Mutating an antibody Fv against sulfur carrier protein ThiS

The surface of ThiS covered by this antibody consisted mostly of beta strands and loops, with a helix at one edge. It offered a nonpolar patch of alanines and valines, a tryptophan, several charged and polar side chains, and backbone groups available for hydrogen bonding.

Target sequence: MESQPEHTVWVNGTATSSGPGMSVAELVREMSDRQTGIAVAVNQSVLTRDEWAATILTAGDRVEIVGAVQGG

Starting Fv: VH: EVHLVESGGALVKPGGSLKLSCAASGFTFSDYWMSWVRQTPDKRLEWVATIQSVLGATYYPDSVKGQFTISRDNAKNTLYLQMSSLKSEDTAMYYCSIIDGPGIAYWGQGTSVTVSS VL: DVLMTQTPLSLPVSLGDQASISCKSSQSRPSPRTIILVEWYLQKPGQSPKLLVYKTSDRASGVPDRFSGSGSGTDFTLKISRVEAEDLGTYYCFQDINNRLAFGGGTKLEIK

Predicted starting complex, target first:
């Protein structure tokens, strides 16, 4: 079995390298100190919080992340 | 075949407002980030707004933040740019554009905005 | 905002010459995972800009192999090995990092 190379994904429009098997949860942890008030979509699908750890990034994935929304 | 048709460009006085539209066809509009880019009379290209496809977050350069508002209607395949408090430096050809991966994959033909007394 | 400094502003050539256009970004890599890429656009007179090169070095469909892009970090180059009349126009480099879209100032490729 050949090892999989690192992938390029598009995080909020920016070319971003992801390691093999990197989850959306891991991506969010690297991009934000906060784990609440964050919305994520991958390839046109909005993810629930419970889906983040189970969703593995693959090459060419288009990820939208909107950080914590503060009313004040 | 991808088509982007901008409209709404006009001559306006300083301080005025204008809303640009971009009718899109030939692709699944709701799948793509969309952007407005303007070309000033000296031929420089300037980005002015971007909107996400799914979550709808918007982004602006500091030069137009608070002055321009990008929006989209996915049901109508239409992108909008609301411009207010227009200044002479906003005179430009305004292009609707499709973001695909690393950059702008397609540009419209443009609509001309002139801000003059 | 990111500043893209493009040189030269005007590039007069004879047909058949090699041409080289430089683009320097003010943006260093904002994080270890960020992949810095540059796109190049050609705008012929009376037309909208068209994608020429993406991902720094990949030619768009229909673009001849006399065009080559290269670079890394903050320094990027577009080369034309033998200029033809259809190549005349204005070239722009472009970068999108963290939703900050930036264009170079343009290089007008024209006949001496």
């Amino acid at each position: 079995m050949e090892s999989q190379p690192e992938h390029t994904v598009w995080v909020n429009g920016t070319a971003t390298s992801s390691g093999p098997g990197m989850s959306v949860a891991e991506l969010v942890r690297e991009m934000s100190d906060r784990q609440t008030g964050i919305a994520v979509a991958v390839n046109q699908s909005v993810l629930t919080r419970d889906e983040w750890a189970a969703t593995i990034l693959t090459a060419g994935d288009r990820v939208e992340i909107v950080g914590a929304v503060q009313g004040g | 075949e991808v088509h982007l048709v901008e409209s709404g460009g006009a001559l306006v006085k300083p301080g005025g407002s204008l809303k640009l539209s971009c009718a899109a066809s030939g692709f699944t509009f709701s799948d793509y980030w969309m952007s407005w880019v303007r070309q000033t009379p000296d031929k420089r290209l300037e980005w002015v707004a971007t909107i996400q496809s799914v979550l709808g977050a918007t982004y602006y350069p500091d030069s137009v933040k608070g002055q321009f508002t990008i929006s989209r209607d996915n049901a109508k395949n239409t992108l909008y740019l609301q411009m207010s408090s227009l200044k002479s430096e906003d005179t430009a050809m305004y292009y609707c554009s499709i973001i695909d991966g690393p950059g702008i994959a397609y540009w419209g033909q443009g609509t001309s905005v002139t801000v003059s007394s | 905002d990111v500043l893209m400094t493009q040189t030269p502003l005007s590039l007069p050539v004879s047909l058949g010459d090699q041409a080289s256009i430089s683009c320097k970004s003010s943006q260093s890599r904002p994080s270890p995972r960020t992949i810095i890429l540059v796109e190049w656009y050609l705008q012929k007179p009376g037309q909208s800009p068209k994608l020429l090169v993406y991902k720094t070095s990949d030619r768009a469909s229909g673009v001849p192999d006399r065009f080559s892009g290269s670079g890394s970090g903050t320094d990027f180059t577009l080369k034309i090995s033998r200029v033809e009349a259809e190549d005349l126009g204005t070239y722009y480099c472009f970068q999108d990092i963290n939703n900050r879209l930036a264009f170079g100032g343009g290089t007008k490729l024209e006949i001496k």

Numbering runs sequentially along each chain, without an antibody numbering scheme. All structures and binding effects here were computed rather than measured, so they may be mistaken. Each variant was made from, and compared with, the best design up to that point, called the baseline.

1. Threonine in place of heavy-chain Ser30, together with phenylalanine in place of light-chain Leu37, scored level with the baseline. Position 30 in CDR-H1 only grazed the target's Gln44 with either side chain. In CDR-L1, the phenylalanine rested against the target's Trp10 and Ala15 just as the leucine had, while light-chain Asn99 stopped packing against the target's Asn12. The larger side chains found no new partners, and neither was kept.

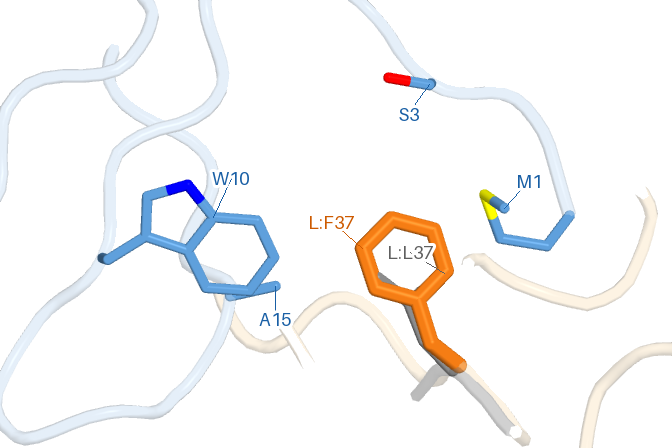
Phenylalanine (orange) in place of light-chain Leu37 (gray), with target residues including Trp10 and Ala15 in blue. Only one of the repeated predictions is pictured each time, with dashes for its possible hydrogen bonds; the description keeps to bonds found in a majority of the models.

2. Glycine in place of heavy-chain Leu55, with proline in place of light-chain Ile97, scored far below the baseline. The variant could not be placed reliably on the target. Leu55 in CDR-H2 had covered the target's Ala39, Val40, Ala41, Glu64 and Val66, whereas Ile97 in CDR-L3 had only brushed Thr14. Stripping the side chain from that largely nonpolar patch was the likelier cause, but proline could also have distorted its loop, and the two effects were not separated.

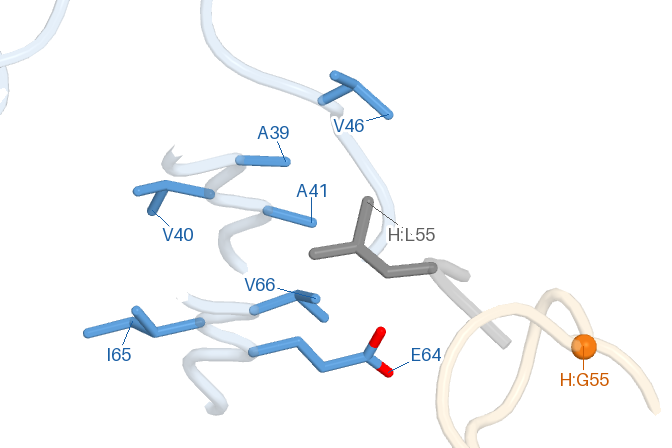
Glycine in place of heavy-chain Leu55, laid onto the earlier design's pose, near the target's Ala39, Val40, Ala41, Glu64 and Val66.

3. With glutamate in place of light-chain Arg33, the design scored below the baseline. This CDR-L1 arginine had formed a salt bridge with Glu30 on the target's helix and lain against Thr16 and Met22. Glutamate preserved only the backbone-to-backbone hydrogen bond with the target's Ser17 and put a negative charge near Glu30. Trading attraction for repulsion, with less packing besides, probably explained the drop.

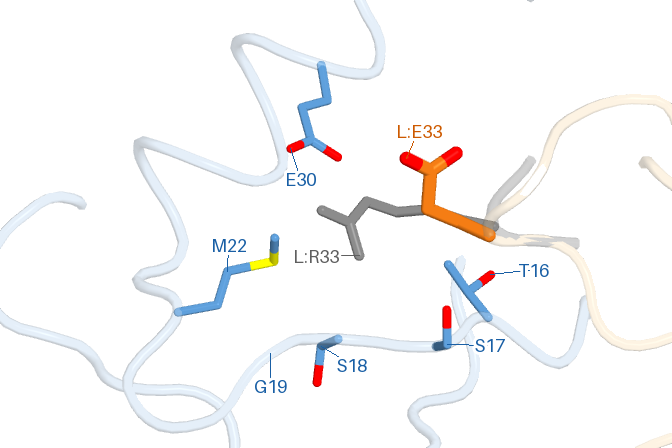
Glutamate in place of light-chain Arg33, near the target's Thr16, Ser17, Met22 and Glu30.

4. Glutamate in place of heavy-chain Ala57 scored below the baseline. Both residues touched the target's Val66 from CDR-H2, so the contacts alone did not explain the result. A carboxylate beside a valine may have given up some of its hydration without gaining a charged partner.

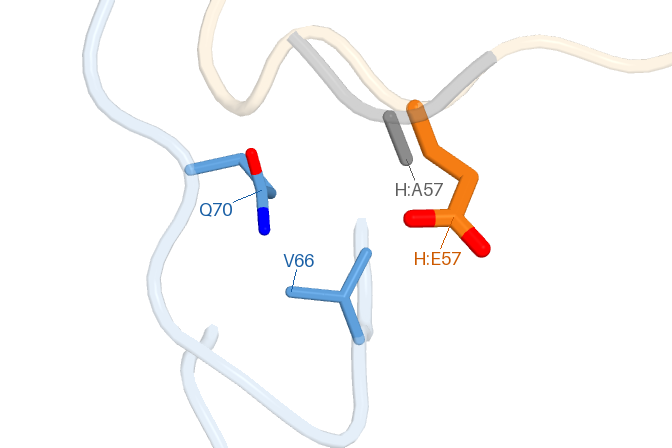
Glutamate in place of heavy-chain Ala57, with the target's Val66 and Gln70.

5. The variant with threonine in place of light-chain Ile35 scored far below the baseline. Ile35 in CDR-L1 had nestled against the target's Thr8, Ala15, Thr16 and Ser17, and had joined Ala15 through a backbone-to-backbone hydrogen bond. Threonine is similarly branched, though smaller and more polar. No dependable binding arrangement emerged for it, leaving no new contacts to show why the effect was so large.

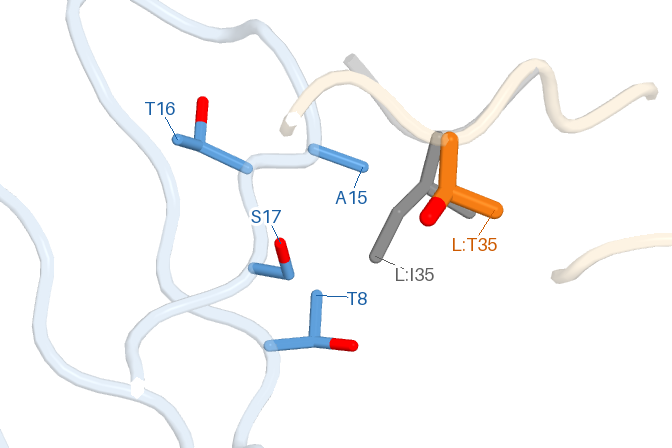
Threonine in place of light-chain Ile35, with the target's Thr8, Ala15, Thr16 and Ser17.

6. Glutamine in place of light-chain Asp96 scored above the baseline. The CDR-L3 aspartate had hardly reached the target's Gly13 and Thr14. Glutamine lay against Gly13 and hydrogen-bonded to its backbone. One carbon longer, neutral and able to donate hydrogen bonds, it plausibly suited this exposed loop backbone better than a short acid did. This variant became the baseline.

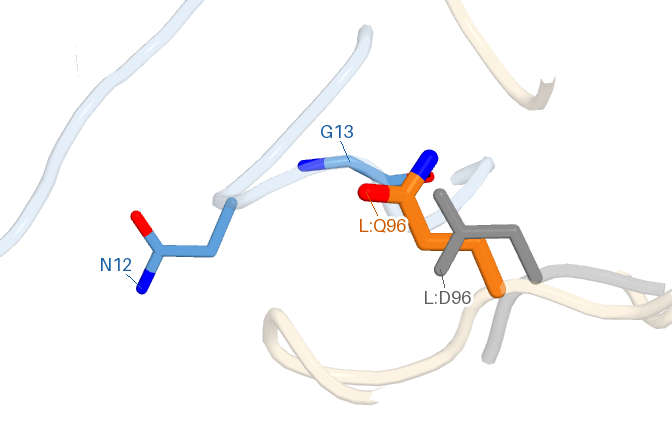
Glutamine in place of light-chain Asp96, beside the target's Asn12 and Gly13.

7. Serine in place of light-chain Ile35 scored about even with the baseline. It gave up the isoleucine's packing against the target's Thr8, Ala15, Thr16 and Ser17 but held the backbone bond to Ala15. That packing therefore seemed dispensable here, and smaller size or polarity alone could not account for the threonine result. The baseline had also gained light-chain Gln96 since then, so the comparison was imperfect. Isoleucine stayed.

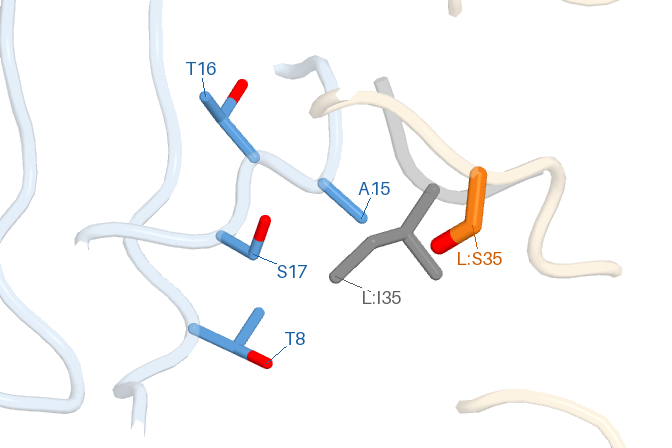
Serine in place of light-chain Ile35, with the target's Thr8, Ala15, Thr16 and Ser17.

8. Phenylalanine in place of heavy-chain Leu55 gave a design that scored above the baseline. Both residues touched the target's Ala39, Val40, Ala41, Val46, Glu64 and Val66, and both bonded to Glu64 through their backbone. With the partners unchanged, the broad ring presumably covered these small nonpolar side chains more fully. Elsewhere, heavy-chain Tyr32 came against the target's Arg62, and heavy-chain Ala57 lost touch with Val66. Phe55 joined light-chain Gln96 in the new baseline.

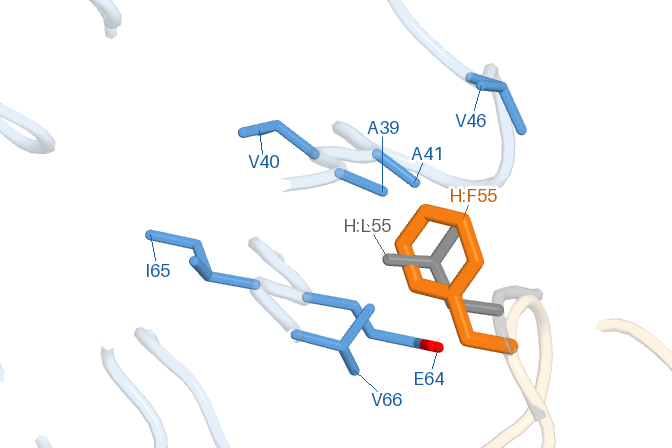
Phenylalanine in place of heavy-chain Leu55, among the target's Ala39, Val40, Ala41, Val46, Glu64 and Val66.

9. Asparagine in place of heavy-chain Gly101 scored much the same as the baseline. The CDR-H3 glycine had only skirted the target's Trp10, Gly13 and Arg62. Asparagine met Arg62 and hydrogen-bonded to it, but heavy-chain Tyr32 lost its own contact with that arginine. One interaction may simply have replaced another, and glycine was retained.

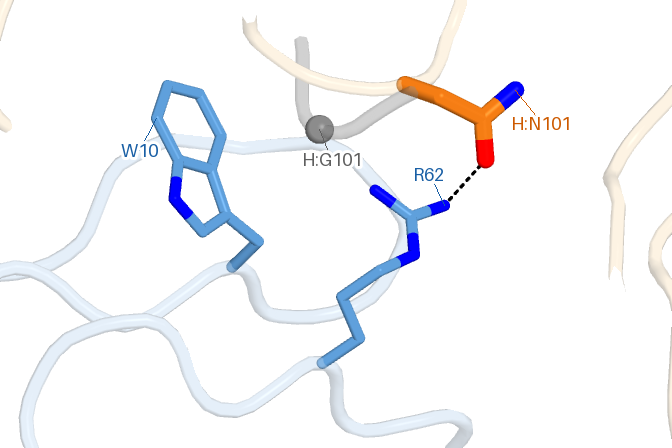
Asparagine in place of heavy-chain Gly101, with the target's Trp10 and Arg62.

10. With isoleucine in place of heavy-chain Phe55, the variant scored below the baseline. Isoleucine kept most of the ring's partners but fell short of the target's Val46. Heavy-chain Asp31 and Ser53 also lost their hydrogen bonds to the target's Gln44. In return, heavy-chain Ala57 touched Val66 again and light-chain Asn99 gained a backbone bond with Asn12. Being nonpolar was apparently not enough at position 55, where reach and shape also seemed to count.

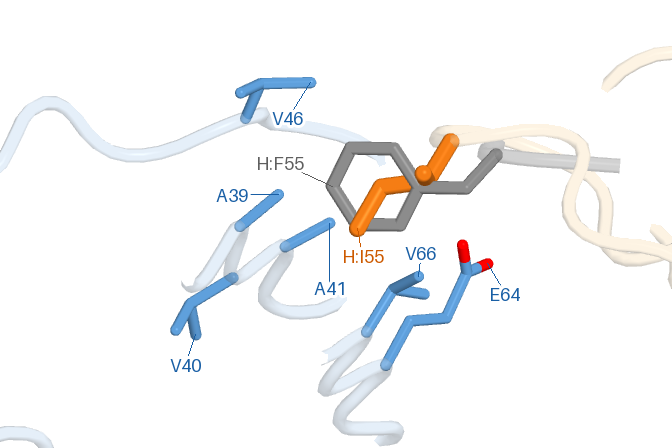
Isoleucine in place of heavy-chain Phe55, with the target's Ala39, Val40, Ala41, Val46, Glu64 and Val66.

11. Glycine in place of heavy-chain Asp31, combined with arginine in place of heavy-chain Ser53, scored below the baseline. In CDR-H1, glycine lost the aspartate's packing and backbone hydrogen bond with the target's Gln44. In CDR-H2, arginine lost the serine's side-chain bonds to Gln44 and Glu64, lay against Asn43 and Gln44, and brought its positive charge near the target's Arg62. Heavy-chain Tyr32 also left Arg62. Either mutation could have contributed.

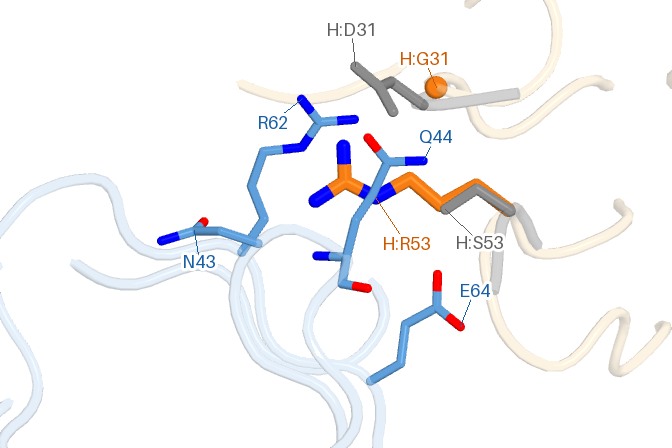
Glycine in place of heavy-chain Asp31 and arginine in place of heavy-chain Ser53, near the target's Asn43, Gln44, Arg62 and Glu64.

12. Glutamine in place of heavy-chain Tyr32 scored on a par with the baseline. The CDR-H1 tyrosine had leaned on the target's Arg62, which glutamine scarcely reached. Aromatic rings often pair well with arginine, but this pairing appeared to add little. The mutation was not carried forward.

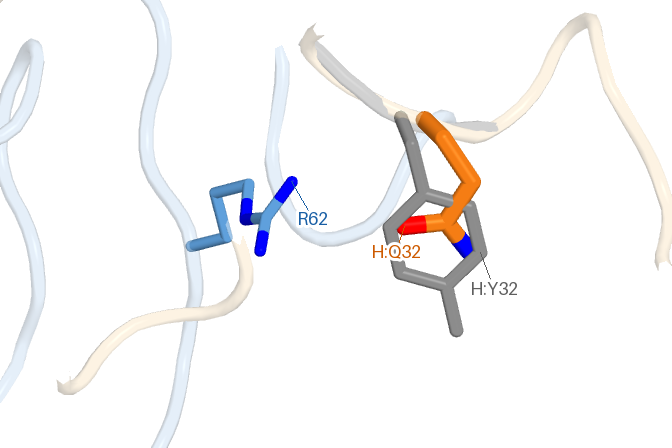
Glutamine in place of heavy-chain Tyr32, beside the target's Arg62.

13. Arginine in place of heavy-chain Ser53, on its own, scored below the baseline. It touched the target's Asn43 and bonded to that residue's backbone, but again forfeited the side-chain bonds to Gln44 and Glu64 and sat near Arg62. Heavy-chain Asp31 now held Gln44 through its side chain instead of its backbone, and Tyr32 lost its contact. A new backbone bond between light-chain Asn99 and the target's Asn12 did not compensate. The arginine was thus enough to cause a drop, probably through lost bonds and charge repulsion.

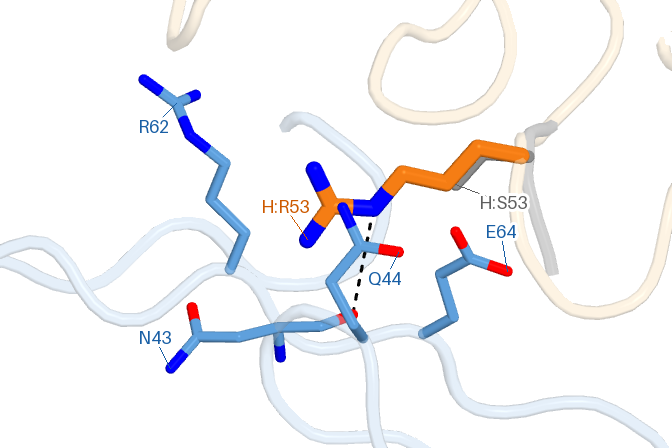
Arginine in place of heavy-chain Ser53, with the target's Asn43, Gln44, Arg62 and Glu64.

14. The design with threonine in place of heavy-chain Tyr32 scored roughly level with the baseline. Threonine made no consistent contact with the target, again suggesting that the ring against Arg62 was optional. Light-chain Gln96 regained its hydrogen bond to the backbone of the target's Gly13, a bond that came and went between models. Tyrosine remained.

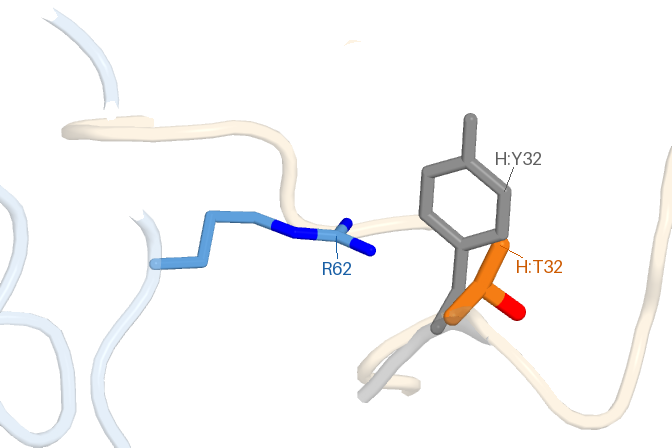
Threonine in place of heavy-chain Tyr32, with the target's Arg62.

15. Serine in place of heavy-chain Asp31 scored neither clearly above nor below the baseline. It preserved both the packing and the backbone hydrogen bond with the target's Gln44, although heavy-chain Tyr32 slipped off Arg62. A backbone bond needs no carboxylate, which may be why the charge was expendable. The baseline kept its aspartate.

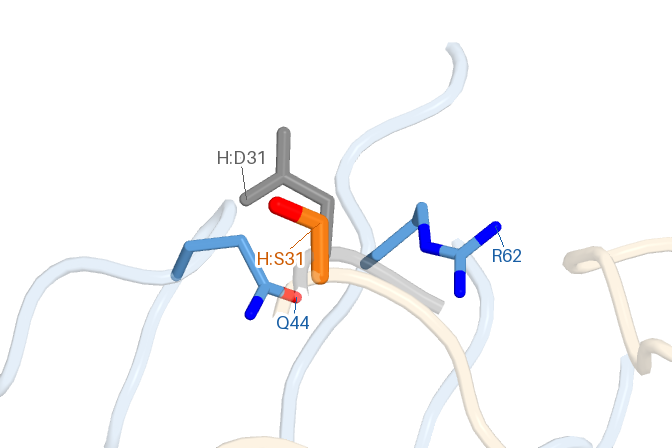
Serine in place of heavy-chain Asp31, near the target's Gln44 and Arg62.

16. Asparagine in place of heavy-chain Tyr32, plus tyrosine in place of heavy-chain Pro102, scored about the same as the baseline. Asparagine made only marginal contact with the target's Arg62, while the new CDR-H3 tyrosine lay against Trp10 as proline had. Light-chain Asn98 and Asn99 gained hydrogen bonds with the target's Thr14 and Asn12, respectively. These brought no net benefit, and neither mutation was adopted.

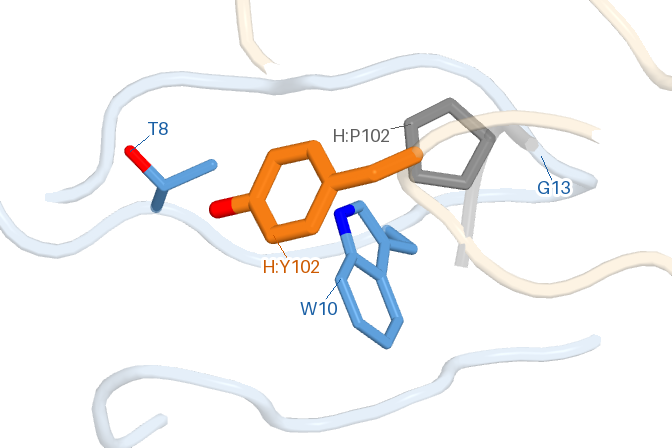
Tyrosine in place of heavy-chain Pro102, with the target's Thr8, Trp10 and Gly13.

17. Glutamate in place of heavy-chain Trp33, with threonine in place of light-chain Ile97, scored above the baseline. The CDR-H1 tryptophan had touched the target's Asn12, Gly13 and Glu64 and hydrogen-bonded to Glu64, yet glutamate made no lasting contact. Thr97 only grazed the target's Asn12 and Thr14, much as isoleucine had grazed Thr14. The gains lay further along CDR-L3: light-chain Asn98 and Asn99 both formed backbone-to-backbone bonds with Asn12, and the Asn98 side chain bonded to Thr14. Light-chain Ile35 meanwhile lost contact with Thr8 and Thr16. The pair may have let CDR-L3 settle better against the target's loop, although two of those bonds had appeared in variant 16 without benefit. Neither mutation could be credited alone, and both entered the baseline.

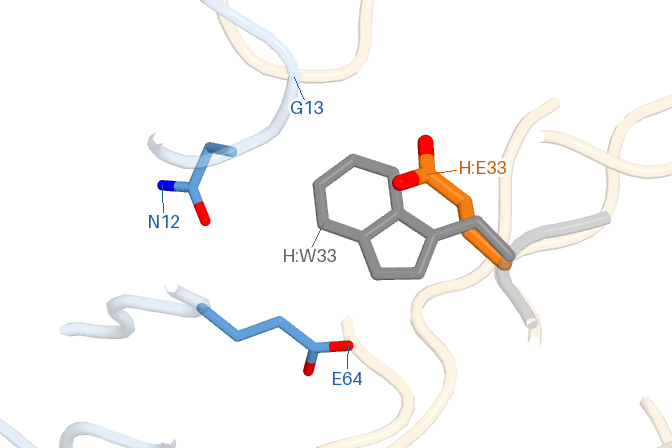
Glutamate in place of heavy-chain Trp33, with the target's Asn12, Gly13 and Glu64.

18. In this background, arginine in place of heavy-chain Ser53 scored below the baseline. It formed a salt bridge with the target's Glu64 and bonded to the Asn43 backbone, and heavy-chain Asp100 gained a salt bridge with Arg62. However, the new arginine pressed against the like-charged Arg62, the serine's bond to Gln44 vanished, and heavy-chain Asp31 traded its backbone bonds with Gln44 and Arg62 for a side-chain bond to Gln44. Even new salt bridges apparently could not offset that disruption.

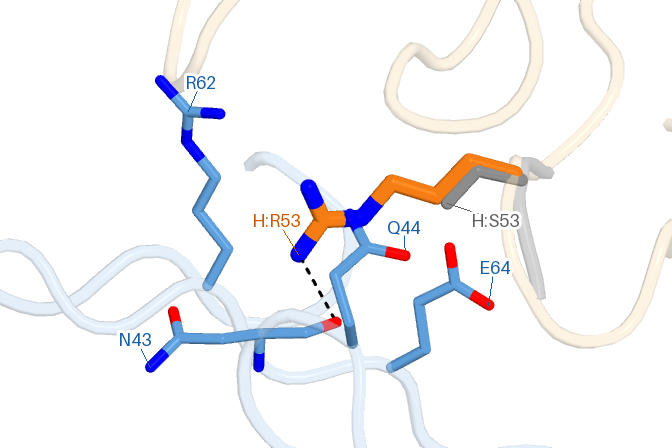
Arginine in place of heavy-chain Ser53 in the Glu33 background, with the target's Asn43, Gln44, Arg62 and Glu64.

The best design overall was variant 17, carrying heavy-chain Glu33 and Phe55 and light-chain Gln96 and Thr97. It scored far above the starting Fv, and its interface was predicted with confidence.

Final Fv: VH: EVHLVESGGALVKPGGSLKLSCAASGFTFSDYEMSWVRQTPDKRLEWVATIQSVFGATYYPDSVKGQFTISRDNAKNTLYLQMSSLKSEDTAMYYCSIIDGPGIAYWGQGTSVTVSS VL: DVLMTQTPLSLPVSLGDQASISCKSSQSRPSPRTIILVEWYLQKPGQSPKLLVYKTSDRASGVPDRFSGSGSGTDFTLKISRVEAEDLGTYYCFQQTNNRLAFGGGTKLEIK

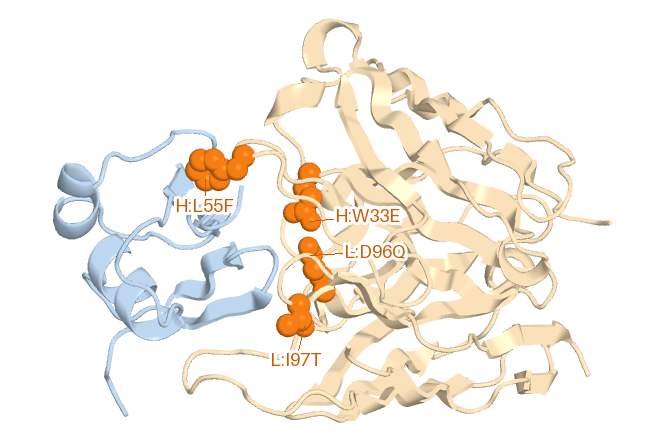
The final complex, with the target in pale blue, the binder in pale orange and the side chains that differ from the start as orange spheres.

On the heavy chain, the predictions favored a broad nonpolar side chain at position 55 to cover the target's Ala39, Val40, Ala41, Val46 and Val66, with phenylalanine ahead of both leucine and isoleucine. They favored a small hydroxyl at position 53, bonding to the target's Gln44 and Glu64, while the backbone of positions 53 to 55 also held Glu64. Heavy-chain positions 31 and 32 were more forgiving, and the contacts made by Trp33 were not essential.

On the light chain, the predictions favored arginine at position 33 opposite the target's Glu30, and glutamine at position 96 against Gly13. Backbone hydrogen bonds ran from light-chain Arg33 and Ile35 to the target's Ser17 and Ala15, and from Asn98 and Asn99 to Asn12. Light-chain Leu37 and Lys55, along with heavy-chain Pro102, covered the target's Trp10, where larger aromatic replacements showed no advantage in the pairs tried.

The predictions argued against arginine at heavy-chain 53 near the target's Arg62, glutamate at light-chain 33 near Glu30, and glutamate at heavy-chain 57 beside Val66. They also disfavored pairing glycine at heavy-chain 55 with proline at light-chain 97, and, for reasons that remained unclear, threonine at light-chain 35.